Designing an antibody Fv against the molybdopterin synthase sulfur carrier subunit

How does an antibody grip a surface where small nonpolar side chains lie among charged groups and exposed backbone? That is the problem posed by this site on the molybdopterin synthase sulfur carrier subunit from Alphaproteobacteria. All structures and binding effects described here are computed, and none has been measured.

Target sequence: MTKLLFFGRTRDAAGCGEMDCEIPAAIESVADLRAWIASRDPALGAVLAARDIRVAADQCICVNEGASIRGASEIAFMPPLSGG

Starting Fv: VH: EVQLLESGGGLVQPGGSLRLSCAASGFRVIEDLMSWVRQAPGKGLEWVSSIIGEDATTYYADSVKGRFTISRDNSKNTLYLQMNSLRAEDTAVYYCARHKAGGSSENEDPVVWGQGTTVTVSS VL: QAVLTQPASLSASPGASASLTCTLRSGESIRGFWVYWYQQKPGSPPQYLLRYHSESAKQQGSGVPSRFSGSKDASANAGILLISGLQSEDEADYYCMIYLNSKEVFGGGTKLTVL

The predicted pose of the binder on its target:
């Protein structure tokens, strides 16, 4: 089980701040994860596809779409800090 | 208030074509997932097609792939379904639906349905 | 081969409870899906009732009475719509739906009769 965390507009799109998921072993990278989420929630997937949405695996910012998320207990989706 | 108004249904012969429209208000069609769902007389709900995102990614049910085309006109805030090579089994009420993606309100319904437009394919 | 299976009909008395099941047959666990529920009365479009993923991830429709609630039965691999305190106006068709492989998948619907 992996906990997905959603912040800002990703929380609104997900309809929750967190959810537990069984991520299939075939899902290895950030890109794989975005596609997998979109297959189960296309509206959320469209929001998560925005280039300014950052991903952190176990509190470690993923630097690109090829970064591994295997073995993570938590994966966070974070928009840029809104305005100030 | 979010509203969806379908139009363009009617009687058409097999092999014919028809274009359905869904005029949207209270939100922007480019921002959300828009779908067509149909219901044959006395039957259940059947998803037909969806369009989502600024790049207009589309999905189709196997039963309509190659014959139906979903599109939208963002300036008119309107969703379309072009139906070609119509068959008797396409006879149904066609509903437009919006699935909210992104946004500010936690208490808005994530799914809103139109009233439907009736398509009858008969000789 | 239906991906989501719902019983065709269910009857219950006014004031009782009805438990409507939505069984996932794809080989995947229902635990990983938002289960959407819609009510449809004769001659009307479907209306959104609620969606349920878990107790921390669920959403009631605007104006939908609290006697409607969602849950899951993991042993049956099913989503559940519970309607308590049944009223005559609850007589309707009920559909479940999930997103699977980017497509909307509906169950066949359950006709609920309130006697």
């Amino acid at each position: 089980m992996t906990k997905l965390l959603f912040f800002g507009r990703t929380r609104d799109a997900a309809g929750c701040g967190e959810m537990d998921c069984e991520i299939p072993a075939a899902i290895e990278s950030v890109a794989d994860l975005r596609a997998w989420i979109a297959s189960r929630d296309p509206a959320l997937g469209a929001v998560l596809a925005a280039r300014d949405i950052r991903v952190a695996a176990d509190q470690c910012i993923c630097v690109n779409e090829g970064a591994s998320i295997r073995g993570a207990s938590e994966i966070a989706f974070m928009p840029p800090l809104s305005g100030g | 208030e979010v509203q969806l108004l379908e139009s363009g249904g009617g009687l058409v012969q097999p092999g014919g074509s028809l274009r359905l429209s869904c005029a949207a208000s209270g939100f922007r069609v480019i921002e959300d997932l828009m779908s067509w769902v149909r219901q044959a007389p006395g039957k259940g709900l059947e998803w037909v097609s969806s369009i989502i995102g600024e790049d207009a990614t589309t999905y189709y049910a196997d039963s309509v792939k190659g014959r139906f085309t979903i599109s939208r006109d963002n300036s008119k805030n309107t969703l379309y379904l072009q139906m070609n090579s119509l068959r008797a089994e396409d006879t149904a009420v066609y509903y437009c639906a919006r699935h909210k993606a992104g946004g500010s309100s936690e208490n808005e319904d994530p799914v809103v349905w139109g009233q439907g437009t009736t398509v009858t394919v008969s000789s | 081969q239906a991906v989501l299976t719902q019983p065709a009909s269910l009857s219950a008395s006014p004031g009782a409870s009805a438990s409507l099941t939505c069984t996932l047959r794809s080989g995947e666990s229902i635990r990983g899906f938002w289960v959407y529920w819609y009510q449809q009365k004769p001659g009307s479009p479907p209306q959104y009732l609620l969606r349920y993923h878990s107790e921390s991830a669920k959403q009631q429709g605007s104006g939908v009475p609290s006697r409607f609630s969602g849950s899951k039965d993991a042993s049956a691999n099913a989503g559940i719509l519970l309607i308590s305190g049944l009223q005559s106006e609850d007589e309707a068709d009920y559909y479940c739906m999930i997103y699977l492989n980017s497509k909307e998948v509906f169950g066949g619907g359950t006709k609920l009769t309130v006697l």

Binder residues carry the prefix H: (heavy chain) or L: (light chain), and target residues have none. Numbering is sequential along each chain and follows no antibody scheme. At the start, the heavy chain covers helical Pro42, Ala43 and Ala46, while the light chain meets Cys16, Met19, Ser39, Arg40 and Pro42.

The first variant, L:Y99F, alters a CDR-L3 tyrosine lying against Arg40 and Pro42. Predicted affinity increases, and this becomes the current lead. L:Phe99 keeps both contacts, suggesting that the ring does the work and the hydroxyl is dispensable.

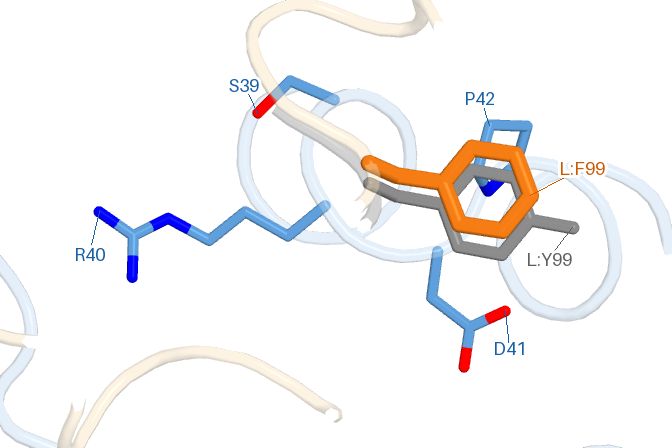
L:Y99F beside Ser39, Arg40, Asp41 and Pro42, with the old side chain gray, the new one orange and target residues blue. Throughout, dashed lines are the polar contacts of just the one model drawn; the description keeps to bonds found in a majority of the models.

L:S102N changes a CDR-L3 serine whose backbone hydrogen-bonds to that of Ser39. The predicted effect is negative, so the lead stands. L:Asn102 keeps the bond and adds packing against Ser39, but a salt bridge between L:Arg31 and Glu22 disappears, which may outweigh the gain.

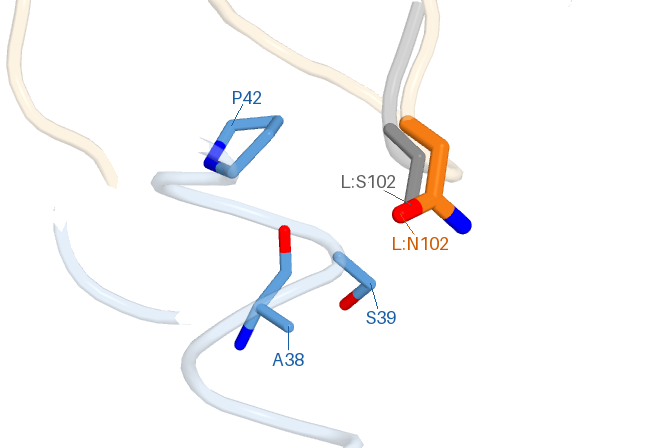
L:S102N with Ala38, Ser39 and Pro42.

L:W34R + L:F99E replaces the CDR-L1 tryptophan touching Cys16 and Met19 and the phenylalanine touching Arg40 and Pro42. The modelled interaction gets much weaker, and the pair is dropped. The variant cannot be placed reliably on the target. Exchanging aromatic packing for charges is a plausible cause, though neither substitution can be blamed individually.

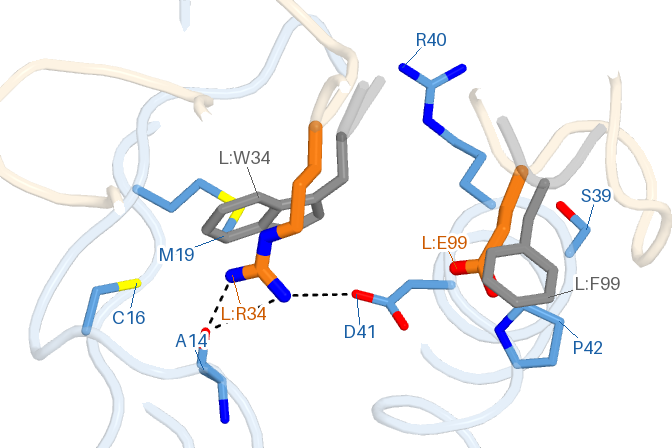
L:W34R + L:F99E near Cys16, Met19, Arg40 and Pro42.

L:H53Y + L:S102N changes the CDR-L2 histidine resting on Met19 and revisits the serine bonded to Ser39. This variant is predicted to bind more tightly, and both substitutions enter the current lead. L:Tyr53 stays on Met19 and adds a hydrogen bond to the Asp20 backbone, while L:Asn102 again bonds to and lies against Ser39. Since L:S102N alone was unfavorable, the tyrosine is the likelier contributor, although the two may cooperate.

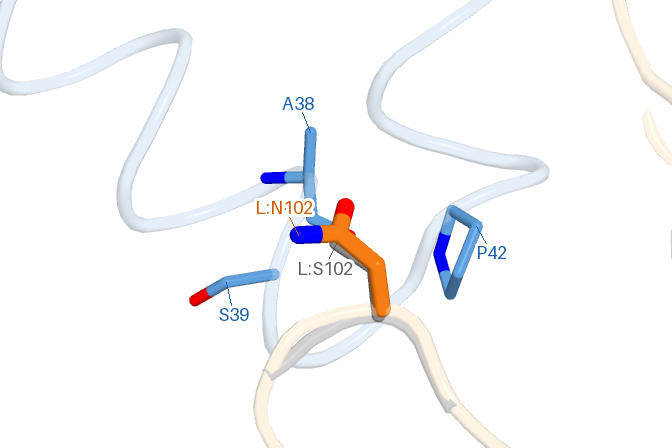
The L:S102N part of the pair, with Ala38, Ser39 and Pro42.

L:K103G removes a CDR-L3 lysine with no persistent target contact. Predicted affinity decreases sharply, and the lysine stays. The glycine makes no lasting contact either; elsewhere, L:Phe99 reaches Asp41 and H:Ile52 leaves Pro42. These shifts hardly explain the loss, but glycine may loosen the loop that pairs with Ser39.

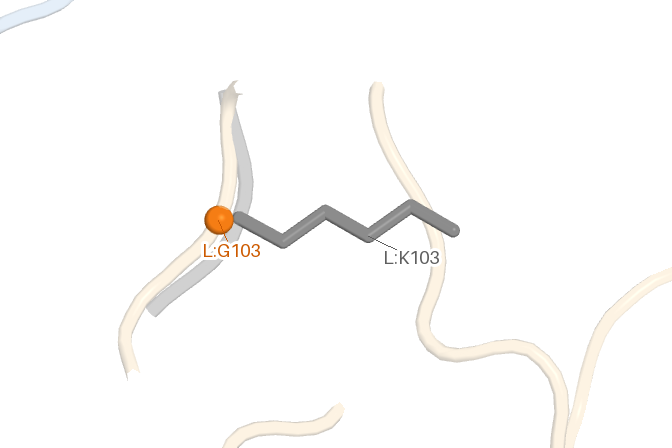
L:K103G, with no target residue near enough to draw.

H:A101S + L:L100D alters a CDR-H3 alanine sitting on Ala43 and a CDR-L3 leucine that grazes Ser39. The predicted effect is neutral, and neither is kept. H:Ser101 adds a hydrogen bond to the Ala43 backbone, and L:Asp100 remains peripheral. L:Arg51 gains a salt bridge to Asp41 while L:Tyr53 loses its bond to Asp20, so gains and losses may cancel.

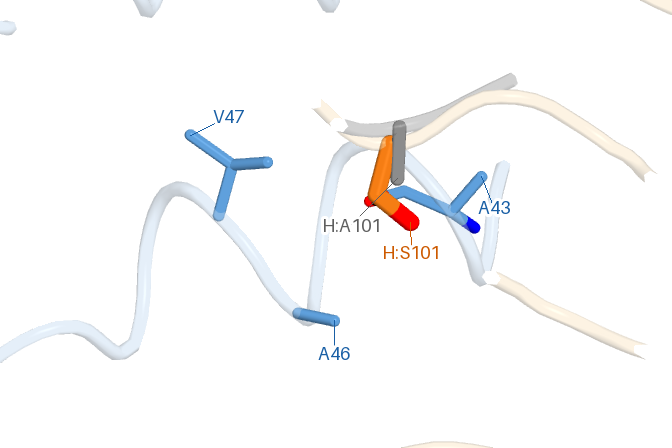
H:A101S with Ala43, Ala46 and Val47.

H:L33I swaps the CDR-H1 leucine on Pro42 for its isomer. The variant is predicted to bind more weakly and is set aside. H:Ile33 touches both Pro42 and Ala43, but H:Ile52 loses Pro42 and Ala46. Branching closer to the backbone may disturb the neighboring packing.

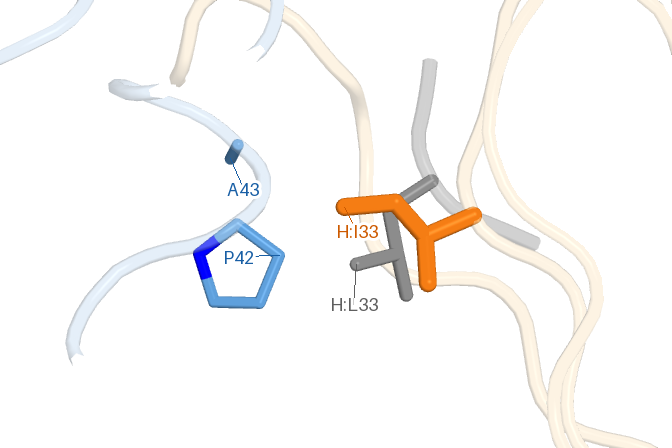
H:L33I beside Pro42 and Ala43.

L:N101Q lengthens another CDR-L3 residue paired backbone to backbone with Ser39. Predicted affinity is essentially unchanged, and the lead stands. Glutamine preserves the hydrogen bond, presumably because the side chain takes no part in it.

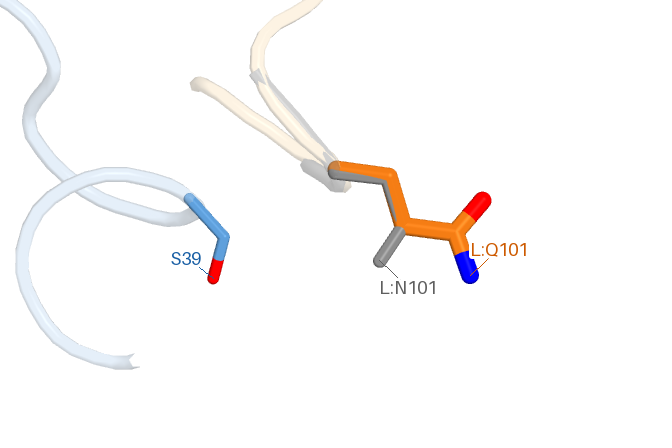
L:N101Q beside Ser39.

H:L33E returns to the leucine covering Pro42. The predicted effect is strongly negative, so leucine remains. No dependable bound arrangement emerges. A carboxylate is costly to strip of water, and the nonpolar proline ring probably offers nothing in return.

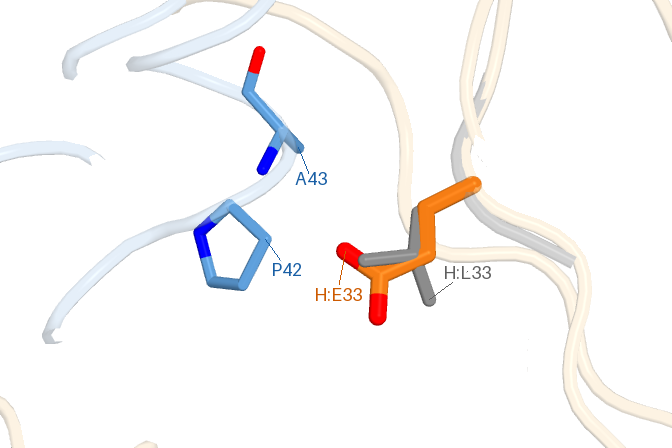
H:L33E laid onto the current lead's pose, with Pro42 and Ala43.

H:D55E + L:N102Q extends a CDR-H2 aspartate without a regular target partner and the asparagine against Ser39. The modelled interaction is about as strong as before, and the lead is retained. H:Glu55 stays unengaged, and L:Gln102 keeps the Ser39 contacts. The L:Arg51 bridge to Asp41 again appears as the L:Tyr53 bond to Asp20 goes, possibly an even trade.

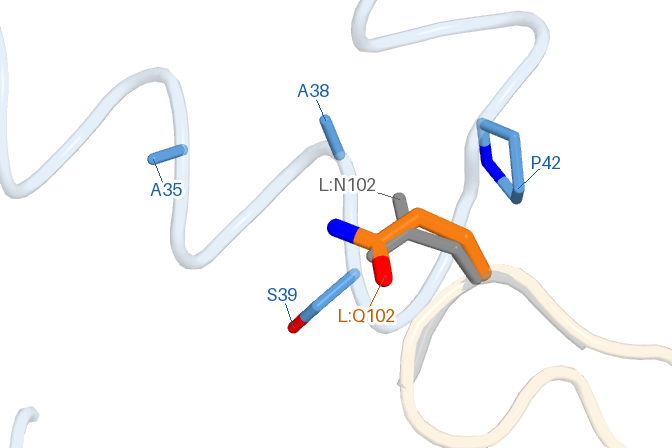
L:N102Q with Ala35, Ala38, Ser39 and Pro42.

L:G32K adds a side chain to a CDR-L1 glycine whose backbone hydrogen-bonds to Arg40. Predicted affinity decreases greatly, and the variant is discarded. The bond is lost, and lysine only brushes Glu22 and Arg40. A long, positive side chain may fit poorly beside the arginine and displace the loop.

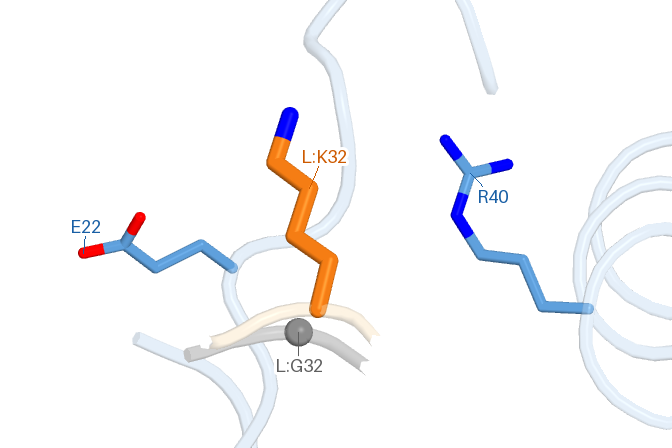
L:G32K with Glu22 and Arg40.

H:E106S + L:F33Y changes a CDR-H3 glutamate lacking stable target contact and the CDR-L1 phenylalanine against Arg40. Predicted binding hardly moves, and neither is adopted. H:Ser106 finds no partner, while L:Tyr33 keeps the packing and adds a hydrogen bond to Arg40. That bond may merely replace one made with water.

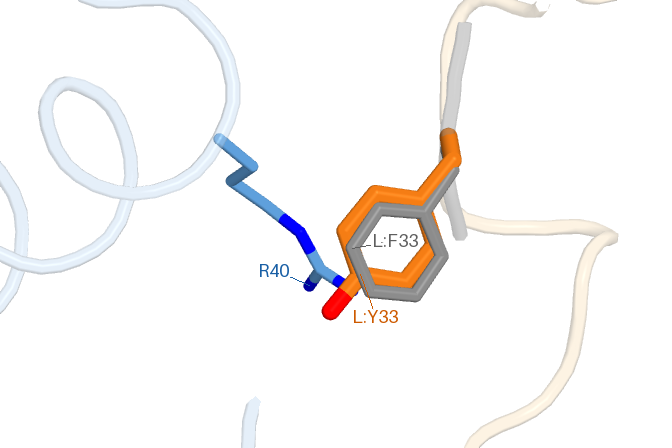
L:F33Y beside Arg40.

H:A101I + L:G32N enlarges the alanine on Ala43 and the glycine bonded to Arg40. The modelled interaction gets stronger, making this the current lead. H:Ile101 spans Ala43 and Ala46, although H:Ile52 loses Pro42 and Ala46. L:Asn32 retains the Arg40 bond, hydrogen-bonds to the Glu22 backbone and nestles against Glu22 and Trp36, and L:Arg31 gains packing with Glu22. Either the larger nonpolar surface or the compact amide could account for the gain.

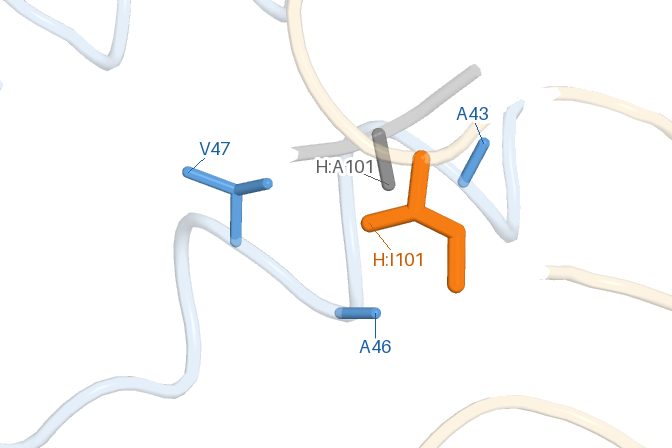
H:A101I with Ala43, Ala46 and Val47.

L:N32G + L:F99Y reverts the asparagine contacting Glu22, Trp36 and Arg40 and the phenylalanine on Arg40 and Pro42. The variant is predicted to bind far more weakly, so the lead holds. L:Tyr99 keeps the ring contacts, but L:Gly32 retains only the Arg40 bond, and L:Arg31 loses its packing with Glu22. This points toward the missing asparagine without isolating it.

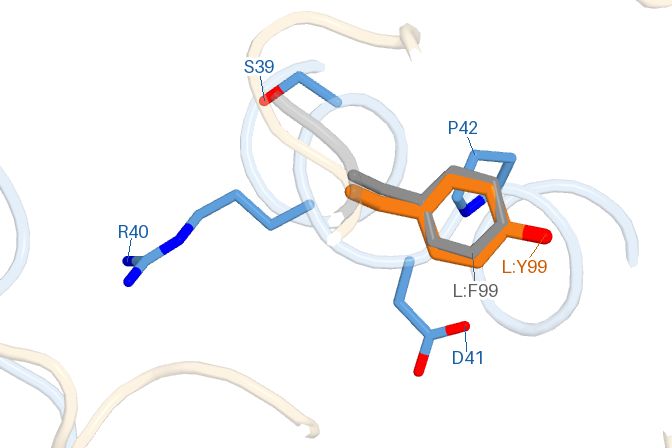
L:F99Y with Ser39, Arg40, Asp41 and Pro42.

L:F99Y + L:N102S pairs the same ring substitution, over Arg40 and Pro42, with reversion of the asparagine against Ser39. The predicted effect is neutral, and the lead is kept. The ring contacts and backbone bond survive, while packing with Ser39 goes. Tyrosine is tolerated here, which strengthens the inference that L:N32G drove the preceding loss.

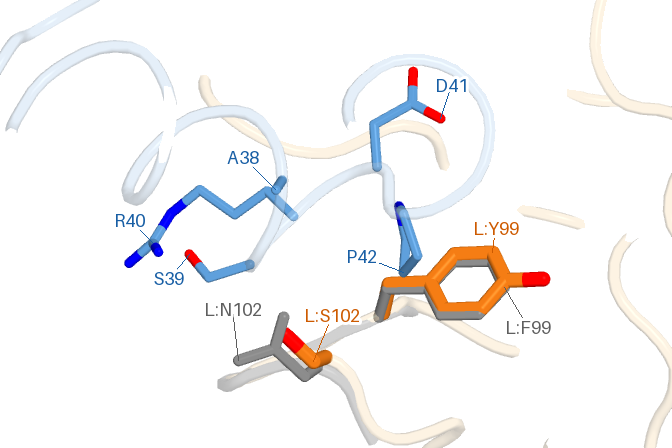
L:F99Y + L:N102S near Ser39, Arg40 and Pro42.

L:N102S alone shortens the asparagine that bonds to and rests against Ser39. Predicted affinity stays level, and the lead keeps asparagine. Serine holds the backbone bond without the packing, suggesting that this packing adds little.

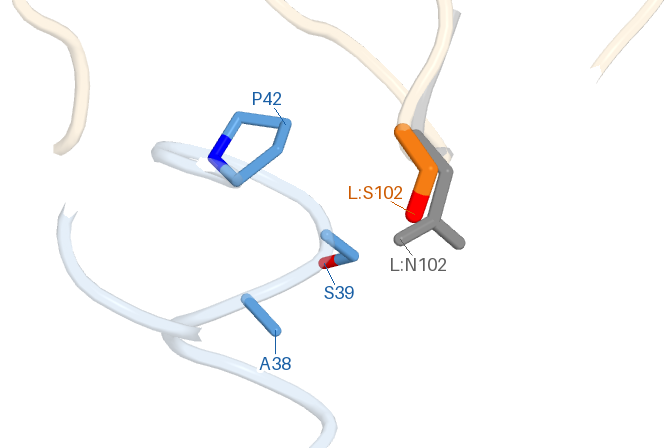
L:N102S with Ala38, Ser39 and Pro42.

L:N102Y puts an aromatic ring at that same Ser39 contact. The modelled interaction is comparable in strength, and the lead is unchanged. Tyrosine preserves the Ser39 contacts, touches Ala38 and hydrogen-bonds to the Ala35 backbone. The contacts do not explain why these additions bring no benefit.

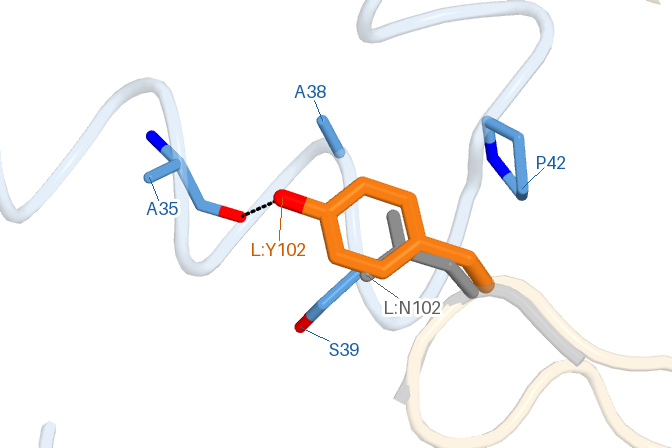
L:N102Y with Ala35, Ala38, Ser39 and Pro42.

L:N32D + L:L100V changes the asparagine engaging Glu22, Trp36 and Arg40 and the leucine skimming Ser39. Predicted affinity decreases steeply, and the pair is rejected. L:Asp32 loses the hydrogen bonds and only grazes Cys21, Glu22 and Arg40. L:Val100 stays marginal, and L:Asn102 loses its packing with Ser39. Aspartate lacks the amide donor and may be repelled by Glu22, though the valine could also contribute.

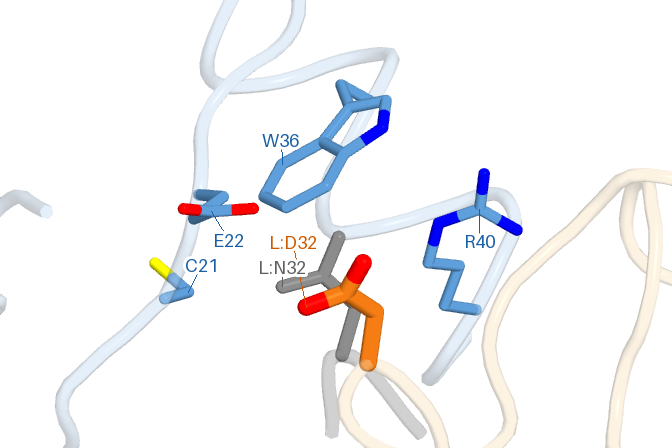
L:N32D with Cys21, Glu22, Trp36 and Arg40.

The best design overall is H:A101I + L:G32N + L:H53Y + L:Y99F + L:S102N. It is predicted to bind far more tightly than the starting Fv, with a confidently modelled interface.

Final Fv: VH: EVQLLESGGGLVQPGGSLRLSCAASGFRVIEDLMSWVRQAPGKGLEWVSSIIGEDATTYYADSVKGRFTISRDNSKNTLYLQMNSLRAEDTAVYYCARHKIGGSSENEDPVVWGQGTTVTVSS VL: QAVLTQPASLSASPGASASLTCTLRSGESIRNFWVYWYQQKPGSPPQYLLRYYSESAKQQGSGVPSRFSGSKDASANAGILLISGLQSEDEADYYCMIFLNNKEVFGGGTKLTVL

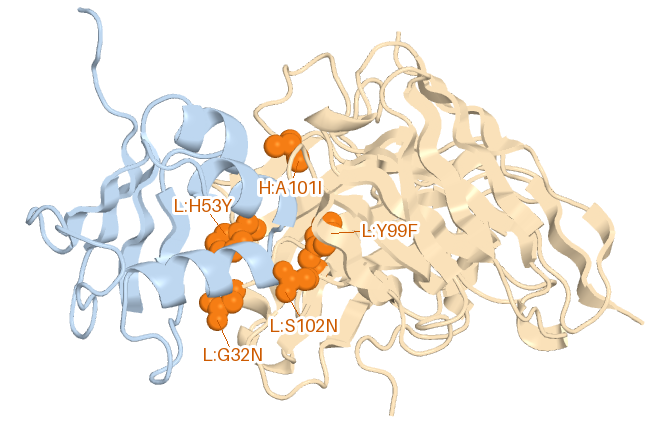
The whole final complex, with the target pale blue, the binder pale orange and side chains differing from the start as orange spheres.

For this target, the predictions favor nonpolar cover over the helix: H:Leu33 on Pro42 and, as part of a successful pair, H:Ile101 on Ala43 and Ala46. They favor aromatic rings around Arg40 (L:Phe33 and L:Phe99, with tyrosine tolerated in some combinations) and on Met19 (L:Trp34 and L:Tyr53). Target backbone supplies polar anchors, at Asp20 for L:Tyr53 and at Glu22 for the compact, neutral L:Asn32, beside the L:Arg31 salt bridge. L:Asn101 and L:Asn102 hold Ser39 through their backbones and allow more side-chain freedom.

The predictions argue against charge in place of H:Leu33 or L:Asn32, against charging L:Trp34 and L:Phe99 together, and against isoleucine for H:Leu33 or glycine for L:Lys103. An added contact does not reliably raise predicted affinity, so it should always be weighed against what the rest of the interface loses.